Scientist: The target is Ribonuclease P protein component 4, and these are the starting sequences.

Target: MPRKHEAKKKVYRTIALRRIHFLFSLAETYALTGKLQLSDRYVALARKMSMKYLVPIPSQFSRRFCKHCYCYLLPSLNCRVRIHRGMIIMYCMKCKKFNRIPLHTRTSQSK

Starting binder: DRERLERFIERLMSQMGYSEETAERLKRFVARNPRIERKALRLVRAGRGRDVMRELIRAFELFPEEAKRQ

This is the structural model for those sequences.
Amino acid sequence: MPRKHEAKKKVYRTIALRRIHFLFSLAETYALTGKLQLSDRYVALARKMSMKYLVPIPSQFSRRFCKHCYCYLLPSLNCRVRIHRGMIIMYCMKCKKFNRIPLHTRTSQSK
Amino acid sequence: DRERLERFIERLMSQMGYSEETAERLKRFVARNPRIERKALRLVRAGRGRDVMRELIRAFELFPEEAKRQ
């Protein structure tokens, strides 16, 4: 019984993660065509999936939205991007707060 | 040197969390804009990786505006 219950939970989390990947691919597509309101909705849906099934959003996708107001970030459209002291600084123009991402400039063999 | 520039583009997009498709579109945008490409290549040859990233961020800021106008 516990093994069967645990396996069922893993299946739901796998499905939720696939849906999160799909939602972020849609969000990127809409953002690149200027439809940021739809992108924001897909981010909200992905966050709901994450919370419902207790699946963390992969860091690659969490970098695409503001950590403060959760709008989808795309440079010049709704955020400004600068490099400062080895960090990528993304300024969200909607909530006027900063989001920081580490910058690695050297091509390293991460193999 | 163009291959090294493309690896900088791939790294920037990956670090910011954007897809390989977006990275390829940025590569094409840079290739279609000789002033941007020449400056970026000059910086690559000089070993100034932070300045390469800064130039690519500028290109990325121009790129979504062009896509939005469809």

Nothing here was measured in a lab: the structures are modelled, and each effect is called from how a structure prediction model scores the interface.

First, Tyr18Ile. Tyr18 sits in a binder loop, packing on the target's Arg64, Tyr72 and Leu74, and its side chain hydrogen-bonds to the backbone of the target's Leu73. Does the Tyr18Ile mutant retain less affinity for the target than the baseline?

Colleague: Yes, it is predicted to retain less, so the baseline stays as it was. Ile18 makes only slight contact with the target's Glu28 and Arg64. Nearby, the binder's Met16 stops packing on Met90 and its Pro64 on Leu74. Isoleucine brings neither the ring nor the hydroxyl of tyrosine, and losing one or both probably costs the contact. This mutant can't say which.

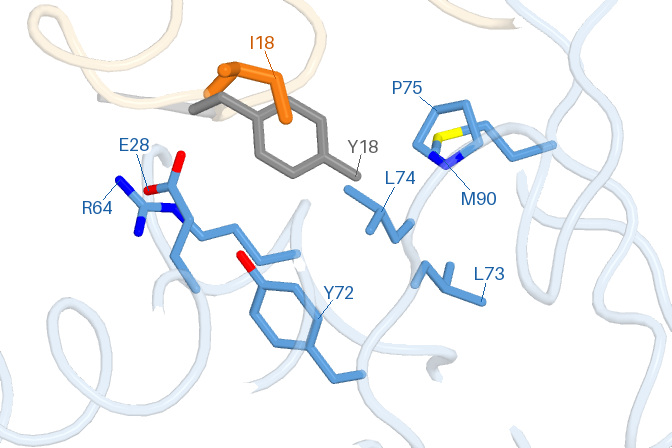
Close-up of Tyr18Ile, with the old side chain in gray, the new one in orange and target residues, including Glu28, Arg64, Tyr72 and Leu74, in blue. Throughout, dashed lines are the polar contacts of just the one model drawn; the text goes by what most predictions agree on, which may be fewer bonds.

Scientist: Next, three replacements together: Leu12Phe, Thr22Arg and Lys68Tyr. In the binder, Leu12 only grazes the target's Ile88, Thr22 hydrogen-bonds to Glu28, and Lys68, on the last helix, packs on Gly34 and Leu77. Does this mutant give the target a stronger partner than the baseline?

Colleague: No, a much weaker one, by the prediction, and none of the three is kept. The model can't place this binder with confidence, so there are no new contacts to read. All three side chains become bulkier, which may be hard to accommodate, but the blame can't be divided among them.

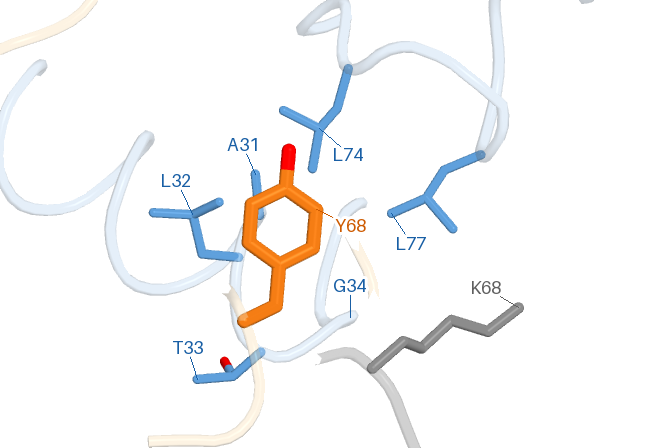
Close-up of Lys68Tyr, with the variant laid onto the earlier design's pose, near the target's Leu32, Thr33, Gly34, Leu74 and Leu77.

Scientist: Now Glu61Lys, on the same helix. The binder's Glu61 packs on the target's Pro75 and Ser76, forms a salt bridge with Arg82, and hydrogen-bonds through its side chain to the backbone of Val81. Its own backbone also bonds to Ser76. Would this replacement strengthen how the binder grips the target?

Colleague: No, it is predicted to weaken the grip, and Glu61 stays. The mutant's pose is too uncertain to give new contacts. The likely trouble is charge: lysine puts a positive group where the baseline has a negative one facing the target's Arg82.

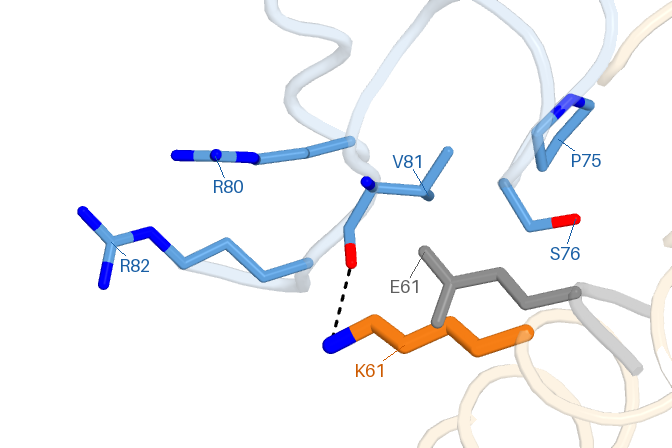
Close-up of Glu61Lys, with the target's Pro75, Ser76, Arg80, Val81 and Arg82.

Scientist: Take Leu12Met, Met16Thr and Ala67Gly as one mutant. The binder's Leu12 grazes the target's Ile88, Met16 packs on Val81 and Met90, and Ala67 has a light touch on Leu32. Is this version a better binder than the baseline?

Colleague: No, it's predicted to be a far poorer binder, and the baseline is unchanged. Again the model settles on no reliable pose. Threonine is smaller and more polar than methionine, so it may suit the greasy patch at Val81 and Met90 less well, but the three replacements came together and none can be singled out.

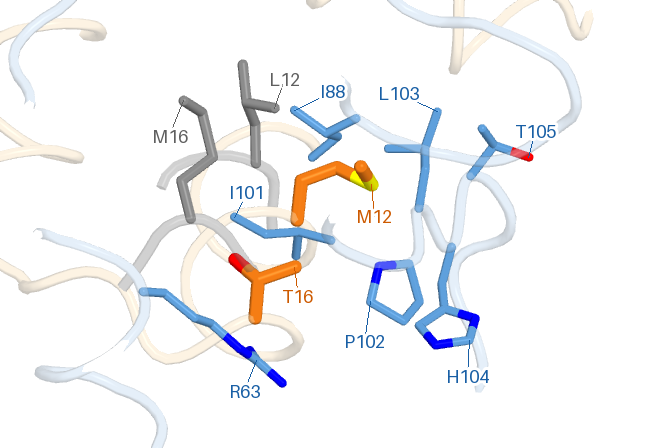
Close-up of Met16Thr and Leu12Met, with the variant laid onto the earlier design's pose, near the target's Ile88, Ile101, Leu103 and His104.

Scientist: Phe60Leu, Glu61Asp and Glu65Asp, all on the last helix. The binder's Phe60 packs on the target's Leu74 and Pro75, Glu61 has the contacts I listed before, and Glu65 lightly touches Ser76 and Leu77. Is this bad news for binding?

Colleague: Yes, binding is predicted to suffer, so none is carried forward. Leu60 keeps Pro75 but not Leu74. Asp61 keeps only the salt bridge with Arg82, and Asp65 has no steady contact. The binder's Tyr18 gains packing on Pro75 and its Ile57 on Arg82, without making up the difference. All three new side chains are smaller and probably reach less of the target, though their shares can't be separated.

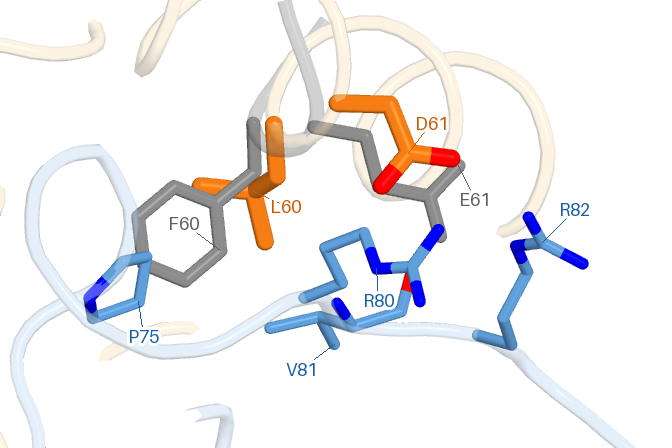
Close-up of Glu61Asp and Phe60Leu, with the old binder laid onto the new pose, near the target's Pro75, Arg80, Val81 and Arg82.

Scientist: Back to the binder's Lys68, which packs on the target's Gly34 and Leu77. Does the Lys68Ala mutant retain less affinity than the baseline?

Colleague: No, it is predicted to hold more, and Ala68 joins the baseline. Yet the new side chain makes only light contact, with Leu32, Thr33, Gly34 and Leu77, so the contacts don't explain the gain. One possible reason is that a charged side chain had little to pair with among these uncharged neighbours.

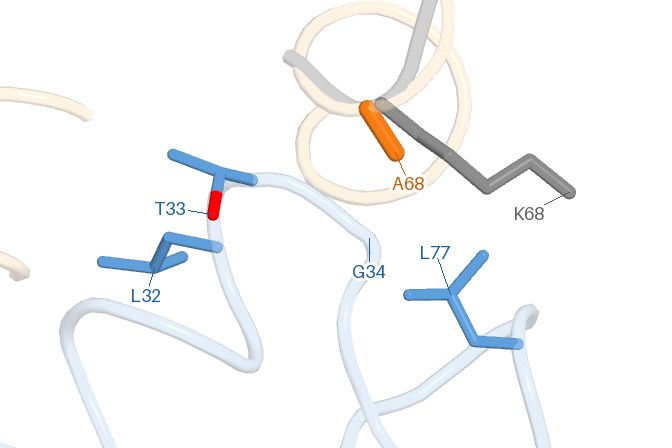
Close-up of Lys68Ala, with the target's Leu32, Thr33, Gly34 and Leu77.

Scientist: On that new baseline, Phe8Tyr, Arg11His and Ile57Phe. The binder's Phe8 has no steady contact, Arg11 barely reaches the target's Ser108, and Ile57 packs on Val81 and Ile83. Would this mutant be a stronger partner for the target?

Colleague: No, a far weaker one is predicted, and all three are dropped. With no dependable pose, its contacts can't be read. Phenylalanine is bulkier than isoleucine and might crowd the spot at Val81 and Ile83, but the other two replacements could matter as well.

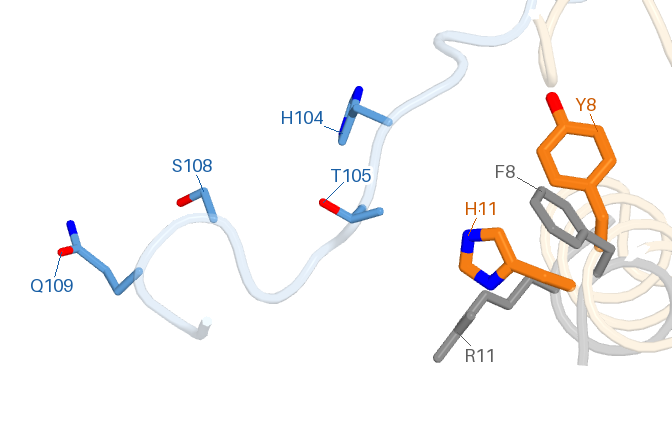
Close-up of Arg11His and Phe8Tyr, with the target's His104, Thr105, Ser108 and Gln109.

Scientist: Glu65Asp by itself, then. The binder's Glu65 lightly touches the target's Ser76 and Leu77. Does the replacement strengthen binding?

Colleague: No, the predicted grip weakens, and Glu65 stays. Asp65 still brushes Ser76 but no longer Leu77. The charge is the same and only the length differs, so the shorter reach is the likely reason.

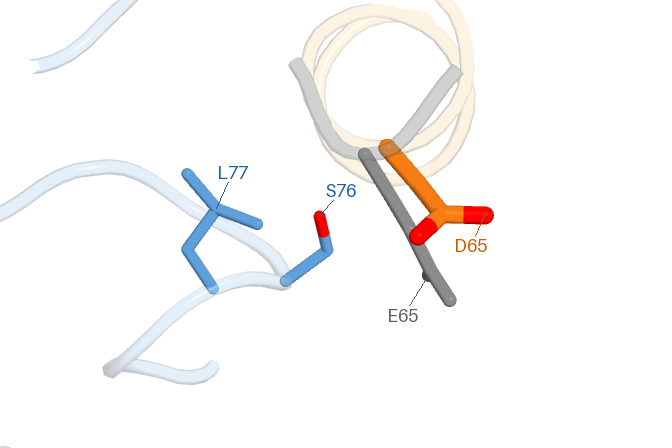
Close-up of Glu65Asp, with the target's Ser76 and Leu77.

Scientist: Another trio: Tyr18Phe, Arg50Glu and Ile57Val. The binder's Tyr18 has the contacts described at the start, Arg50 packs on the target's Ile83, and Ile57 packs on Val81 and Ile83. Is this the better binder, or is the baseline?

Colleague: The mutant is the better binder, by the prediction, and all three replacements enter the baseline. Phe18 packs on the target's Glu28, Arg64, Leu74 and Pro75. Glu50 keeps Ile83 and adds a side-chain hydrogen bond to the backbone of Gly86, while Val57 keeps both its contacts. The binder's Arg54 also gains a bond to the backbone of Ile83, though Phe60 loses Leu74. Phe18 keeps the aromatic ring that isoleucine lacked, which may help, but the gain belongs to the trio.

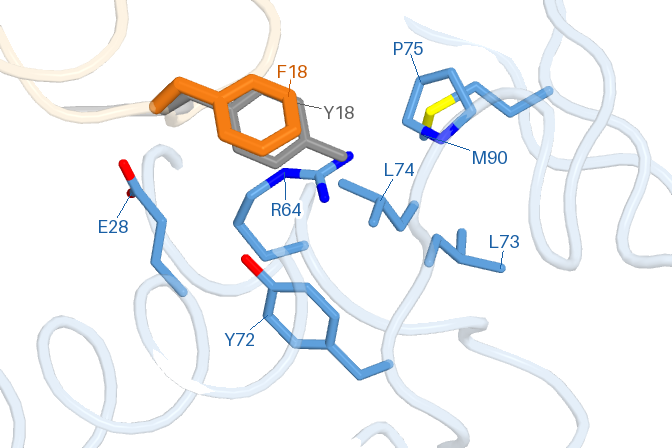
Close-up of Tyr18Phe, with the target's Glu28, Arg64, Tyr72, Leu73, Leu74, Pro75 and Met90.

Scientist: From there, Thr22Ile, Met53Leu and Arg54Leu. The binder's Thr22 hydrogen-bonds to the target's Glu28, Met53 packs on Leu103 and Thr105, and Arg54 packs on Ile83 and bonds to its backbone. Good or bad news for binding?

Colleague: Bad: binding is predicted to drop, and the baseline holds. Ile22 packs on Glu28 and Leu32, Leu53 on Ile83 and Leu103, and Leu54 barely meets Ile83. The hydrogen bonds from positions 22 and 54 are gone, as expected when greasy side chains replace polar ones. That may be the cost, though the three weren't separated.

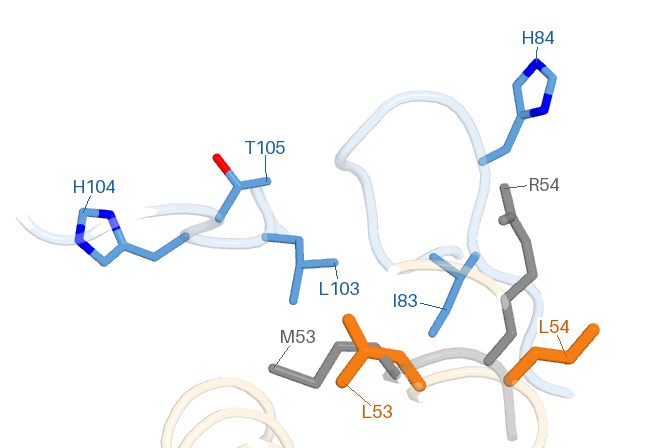
Close-up of Met53Leu and Arg54Leu, with the target's Ile83, His84, Leu103, His104 and Thr105.

Scientist: Glu61Ser now. In this baseline the binder's Glu61 no longer shows the salt bridge with Arg82, but it keeps its packing on the target's Pro75 and Ser76 and its hydrogen bonds to Ser76 and Val81. Does the mutant retain less affinity?

Colleague: No, it is predicted to retain about the same, so Glu61 stays by default. Ser61 keeps only the backbone bond to Ser76. The lost side-chain contacts seem to count for little here, and serine, unlike lysine, brings no positive charge towards the target's arginines.

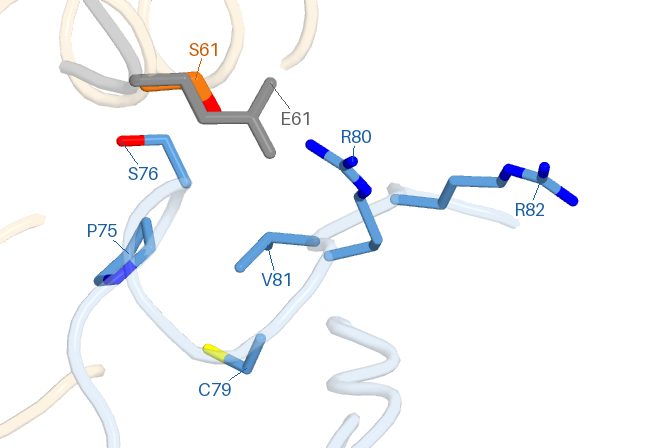
Close-up of Glu61Ser, with the target's Pro75, Ser76, Arg80, Val81 and Arg82.

Scientist: Pro64Val, one turn further along. The binder's Pro64 packs on the target's Leu74. Does valine give the target a stronger partner?

Colleague: Yes, a much stronger one, by the prediction, and Val64 joins the baseline. It packs on both Leu74 and Leu77, and the neighbouring Glu65 gains a hydrogen bond to Ser76. Glu61 loses its bonds to Ser76 and Val81. A nonpolar side chain reaching two leucines is a plausible reason, though perhaps not enough for so large a gain.

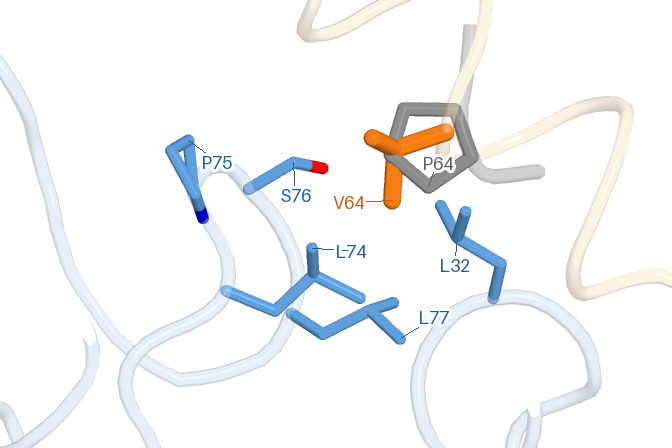
Close-up of Pro64Val, with the target's Leu32, Leu74, Pro75, Ser76 and Leu77.

Scientist: Ser14Val, on the first helix, where the binder's Ser14 only grazes the target's Arg63. Would that strengthen the grip?

Colleague: No, predicted binding stays roughly where it was, and Ser14 is kept. Val14 grazes Arg63 in the same way, while the binder's Arg11 picks up packing on Thr107. A side chain this marginal to the interface probably has little influence.

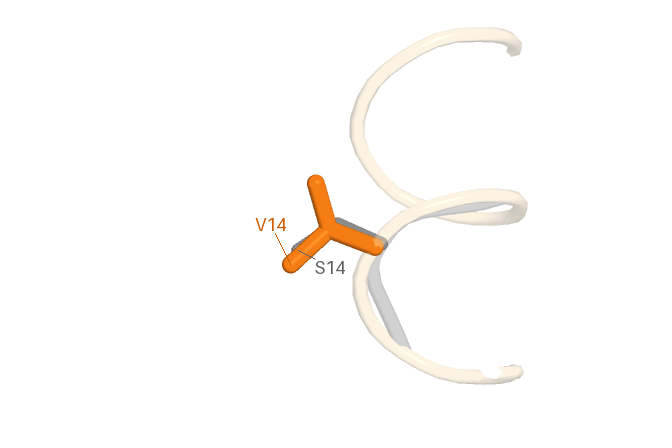
Close-up of Ser14Val, where no target residue is close enough to be drawn.

Scientist: Met16Trp. The binder's Met16 packs on the target's Val81, and its backbone hydrogen-bonds to Arg64. Is the tryptophan version a better binder than the baseline?

Colleague: No, the two are predicted to be on par, so methionine stays. Trp16 keeps the backbone bond and packs on Pro75, Val81, Ile88 and Met90, while the binder's Phe18 lets go of Pro75. The contacts don't explain why so much extra packing brings no gain.

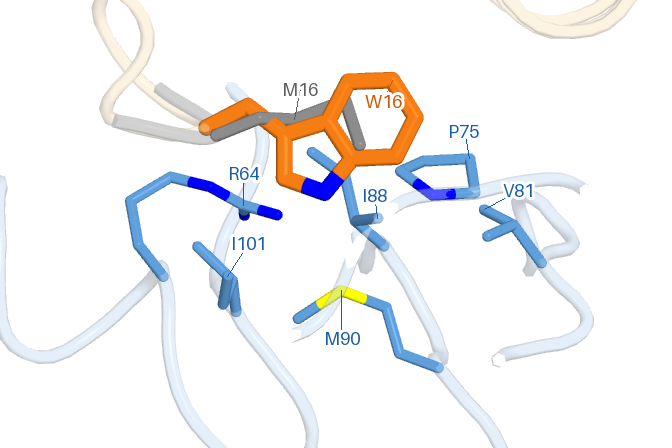
Close-up of Met16Trp, with the target's Arg64, Pro75, Val81, Ile88, Met90 and Ile101.

Scientist: Gly17Trp, Met53Trp and Arg54Gln together. The binder's Gly17 lightly touches the target's Glu28, Gln60 and Arg64, Met53 packs on Leu103 and Thr105, and Arg54 packs on Ile83 and bonds to its backbone. Is that bad news?

Colleague: Yes, binding is predicted to suffer badly, and all three are dropped. Still, Trp17 packs on Gln60, Arg63 and Arg64, Trp53 on Ile83 and Leu103, and Gln54 keeps the contacts of Arg54. The contacts alone don't account for the fall. Fitting in two large tryptophans may carry a cost, but that is a guess about the group.

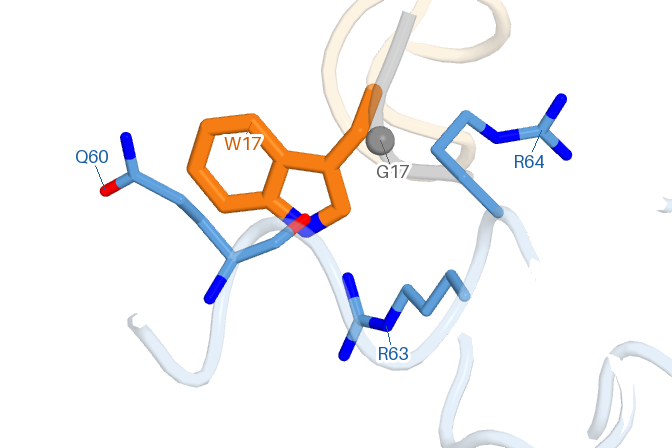
Close-up of Gly17Trp, with the target's Gln60, Arg63 and Arg64.

Scientist: Gly49Asn, at the start of the last helix, where the binder's Gly49 just touches the target's Thr105. Less affinity than the baseline?

Colleague: No, about the same is predicted, and Gly49 remains. Asn49 packs on Thr105 more fully, but one more contact at this spot apparently adds little.

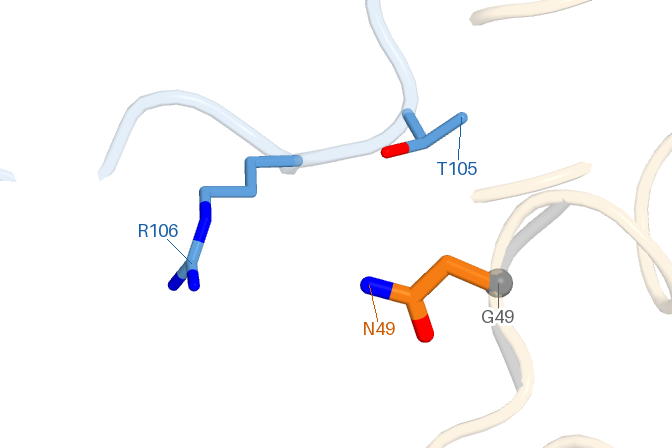
Close-up of Gly49Asn, with the target's Thr105 and Arg106.

Scientist: Glu50Tyr. The binder's Glu50 packs on the target's Ile83, and its side chain bonds to the backbone of Gly86. Is tyrosine the stronger partner?

Colleague: No, an equivalent one, by the prediction, so Glu50 stays. Tyr50 packs on Gly86, Leu103 and Thr105, and the binder's Arg7 gains Thr107. Aromatic packing seems to replace what the hydrogen bond and Ile83 offered.

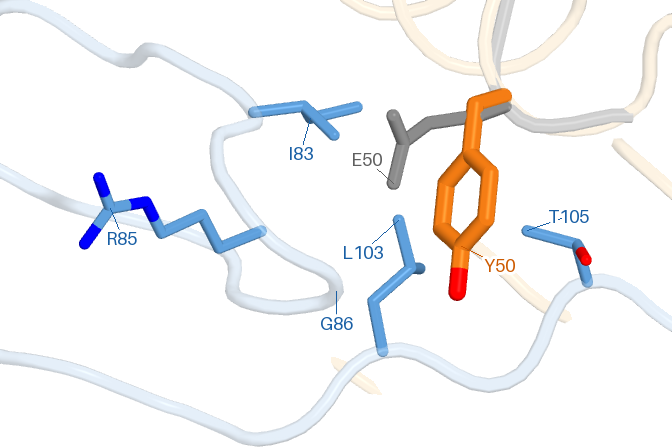
Close-up of Glu50Tyr, with the target's Ile83, Arg85, Gly86, Leu103 and Thr105.

Scientist: Gln15Leu. The binder's Gln15 packs on the target's Leu103 and His104, its side chain bonds to the backbone of His104, and its own backbone bonds to Arg63. Does leucine strengthen binding?

Colleague: No, predicted binding barely moves, and Gln15 stays. Leu15 keeps the backbone bond and packs on Ile88 and Leu103, but loses His104. Elsewhere, the binder's Met16 loses Val81 and its Ala68 loses Leu77. Greasy packing probably offsets the lost polar contact.

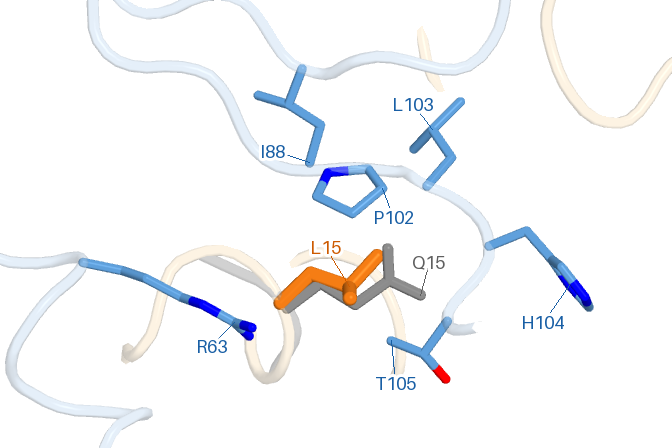
Close-up of Gln15Leu, with the target's Arg63, Ile88, Leu103, His104 and Thr105.

Scientist: Ser19Arg. The binder's Ser19 hydrogen-bonds to the target's Glu28 through both backbone and side chain. Is the arginine version the better binder?

Colleague: No, they're predicted to be on par, and Ser19 stays. Arg19 keeps the backbone bond, forms a salt bridge with Glu28, and adds hydrogen bonds to Ser25 and Thr29. The charge match is sensible, but serine may already satisfy Glu28 well enough.

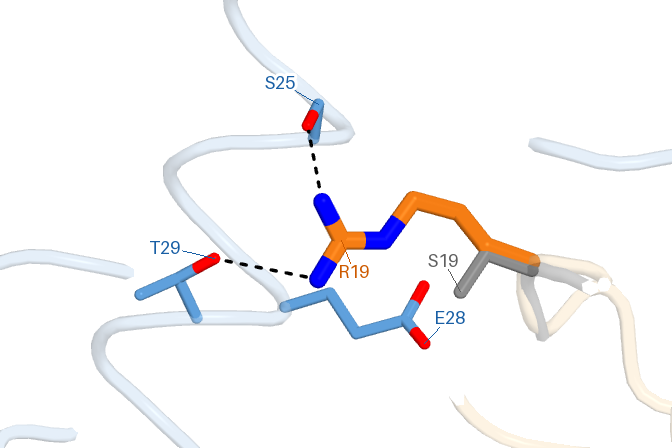
Close-up of Ser19Arg, with the target's Ser25, Glu28 and Thr29.

Scientist: Which design stands as the best, then?

Colleague: The one carrying Tyr18Phe, Arg50Glu, Ile57Val, Pro64Val and Lys68Ala, predicted to bind far better than the start.

Best design: DRERLERFIERLMSQMGFSEETAERLKRFVARNPRIERKALRLVRAGRGEDVMRELVRAFELFVEEAARQ

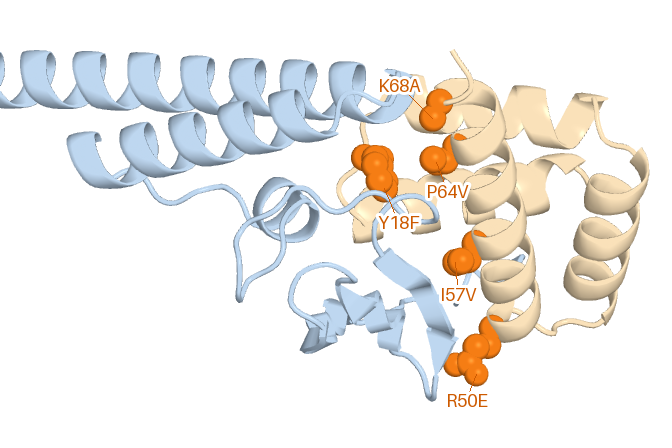
The whole final complex, with the target in pale blue, the binder in pale orange, and the side chains that differ from the start as orange spheres.

Scientist: So what does this target want from a binder?

Colleague: The predictions favor a nonpolar last helix against the target's leucines. Valine at 64 meets Leu74 and Leu77, and a small alanine at 68 does better than lysine. Position 57 suits a mid-sized greasy residue facing Val81 and Ile83; valine came in with a winning group, and phenylalanine fell with a losing one.

In the loop, position 18 favors an aromatic residue near Arg64 and Leu74. Isoleucine fails there alone, while phenylalanine's success is shared with two other replacements.

Polar contacts matter in places. Glutamate at 65 is favored over the shorter aspartate. At 61, avoid lysine near the target's arginines; serine is tolerated, at least in the later baseline. Keeping Thr22 and Arg54, which bond to Glu28 and the backbone of Ile83, looks prudent, though they were only changed in groups.

Other positions are forgiving: 14, 15, 16, 19, 49 and 50 each accept a quite different side chain with little predicted change, although threonine at 16 was part of a group that failed. And be wary of adding bulk at several positions at once, since extra contacts don't reliably bring stronger predicted binding.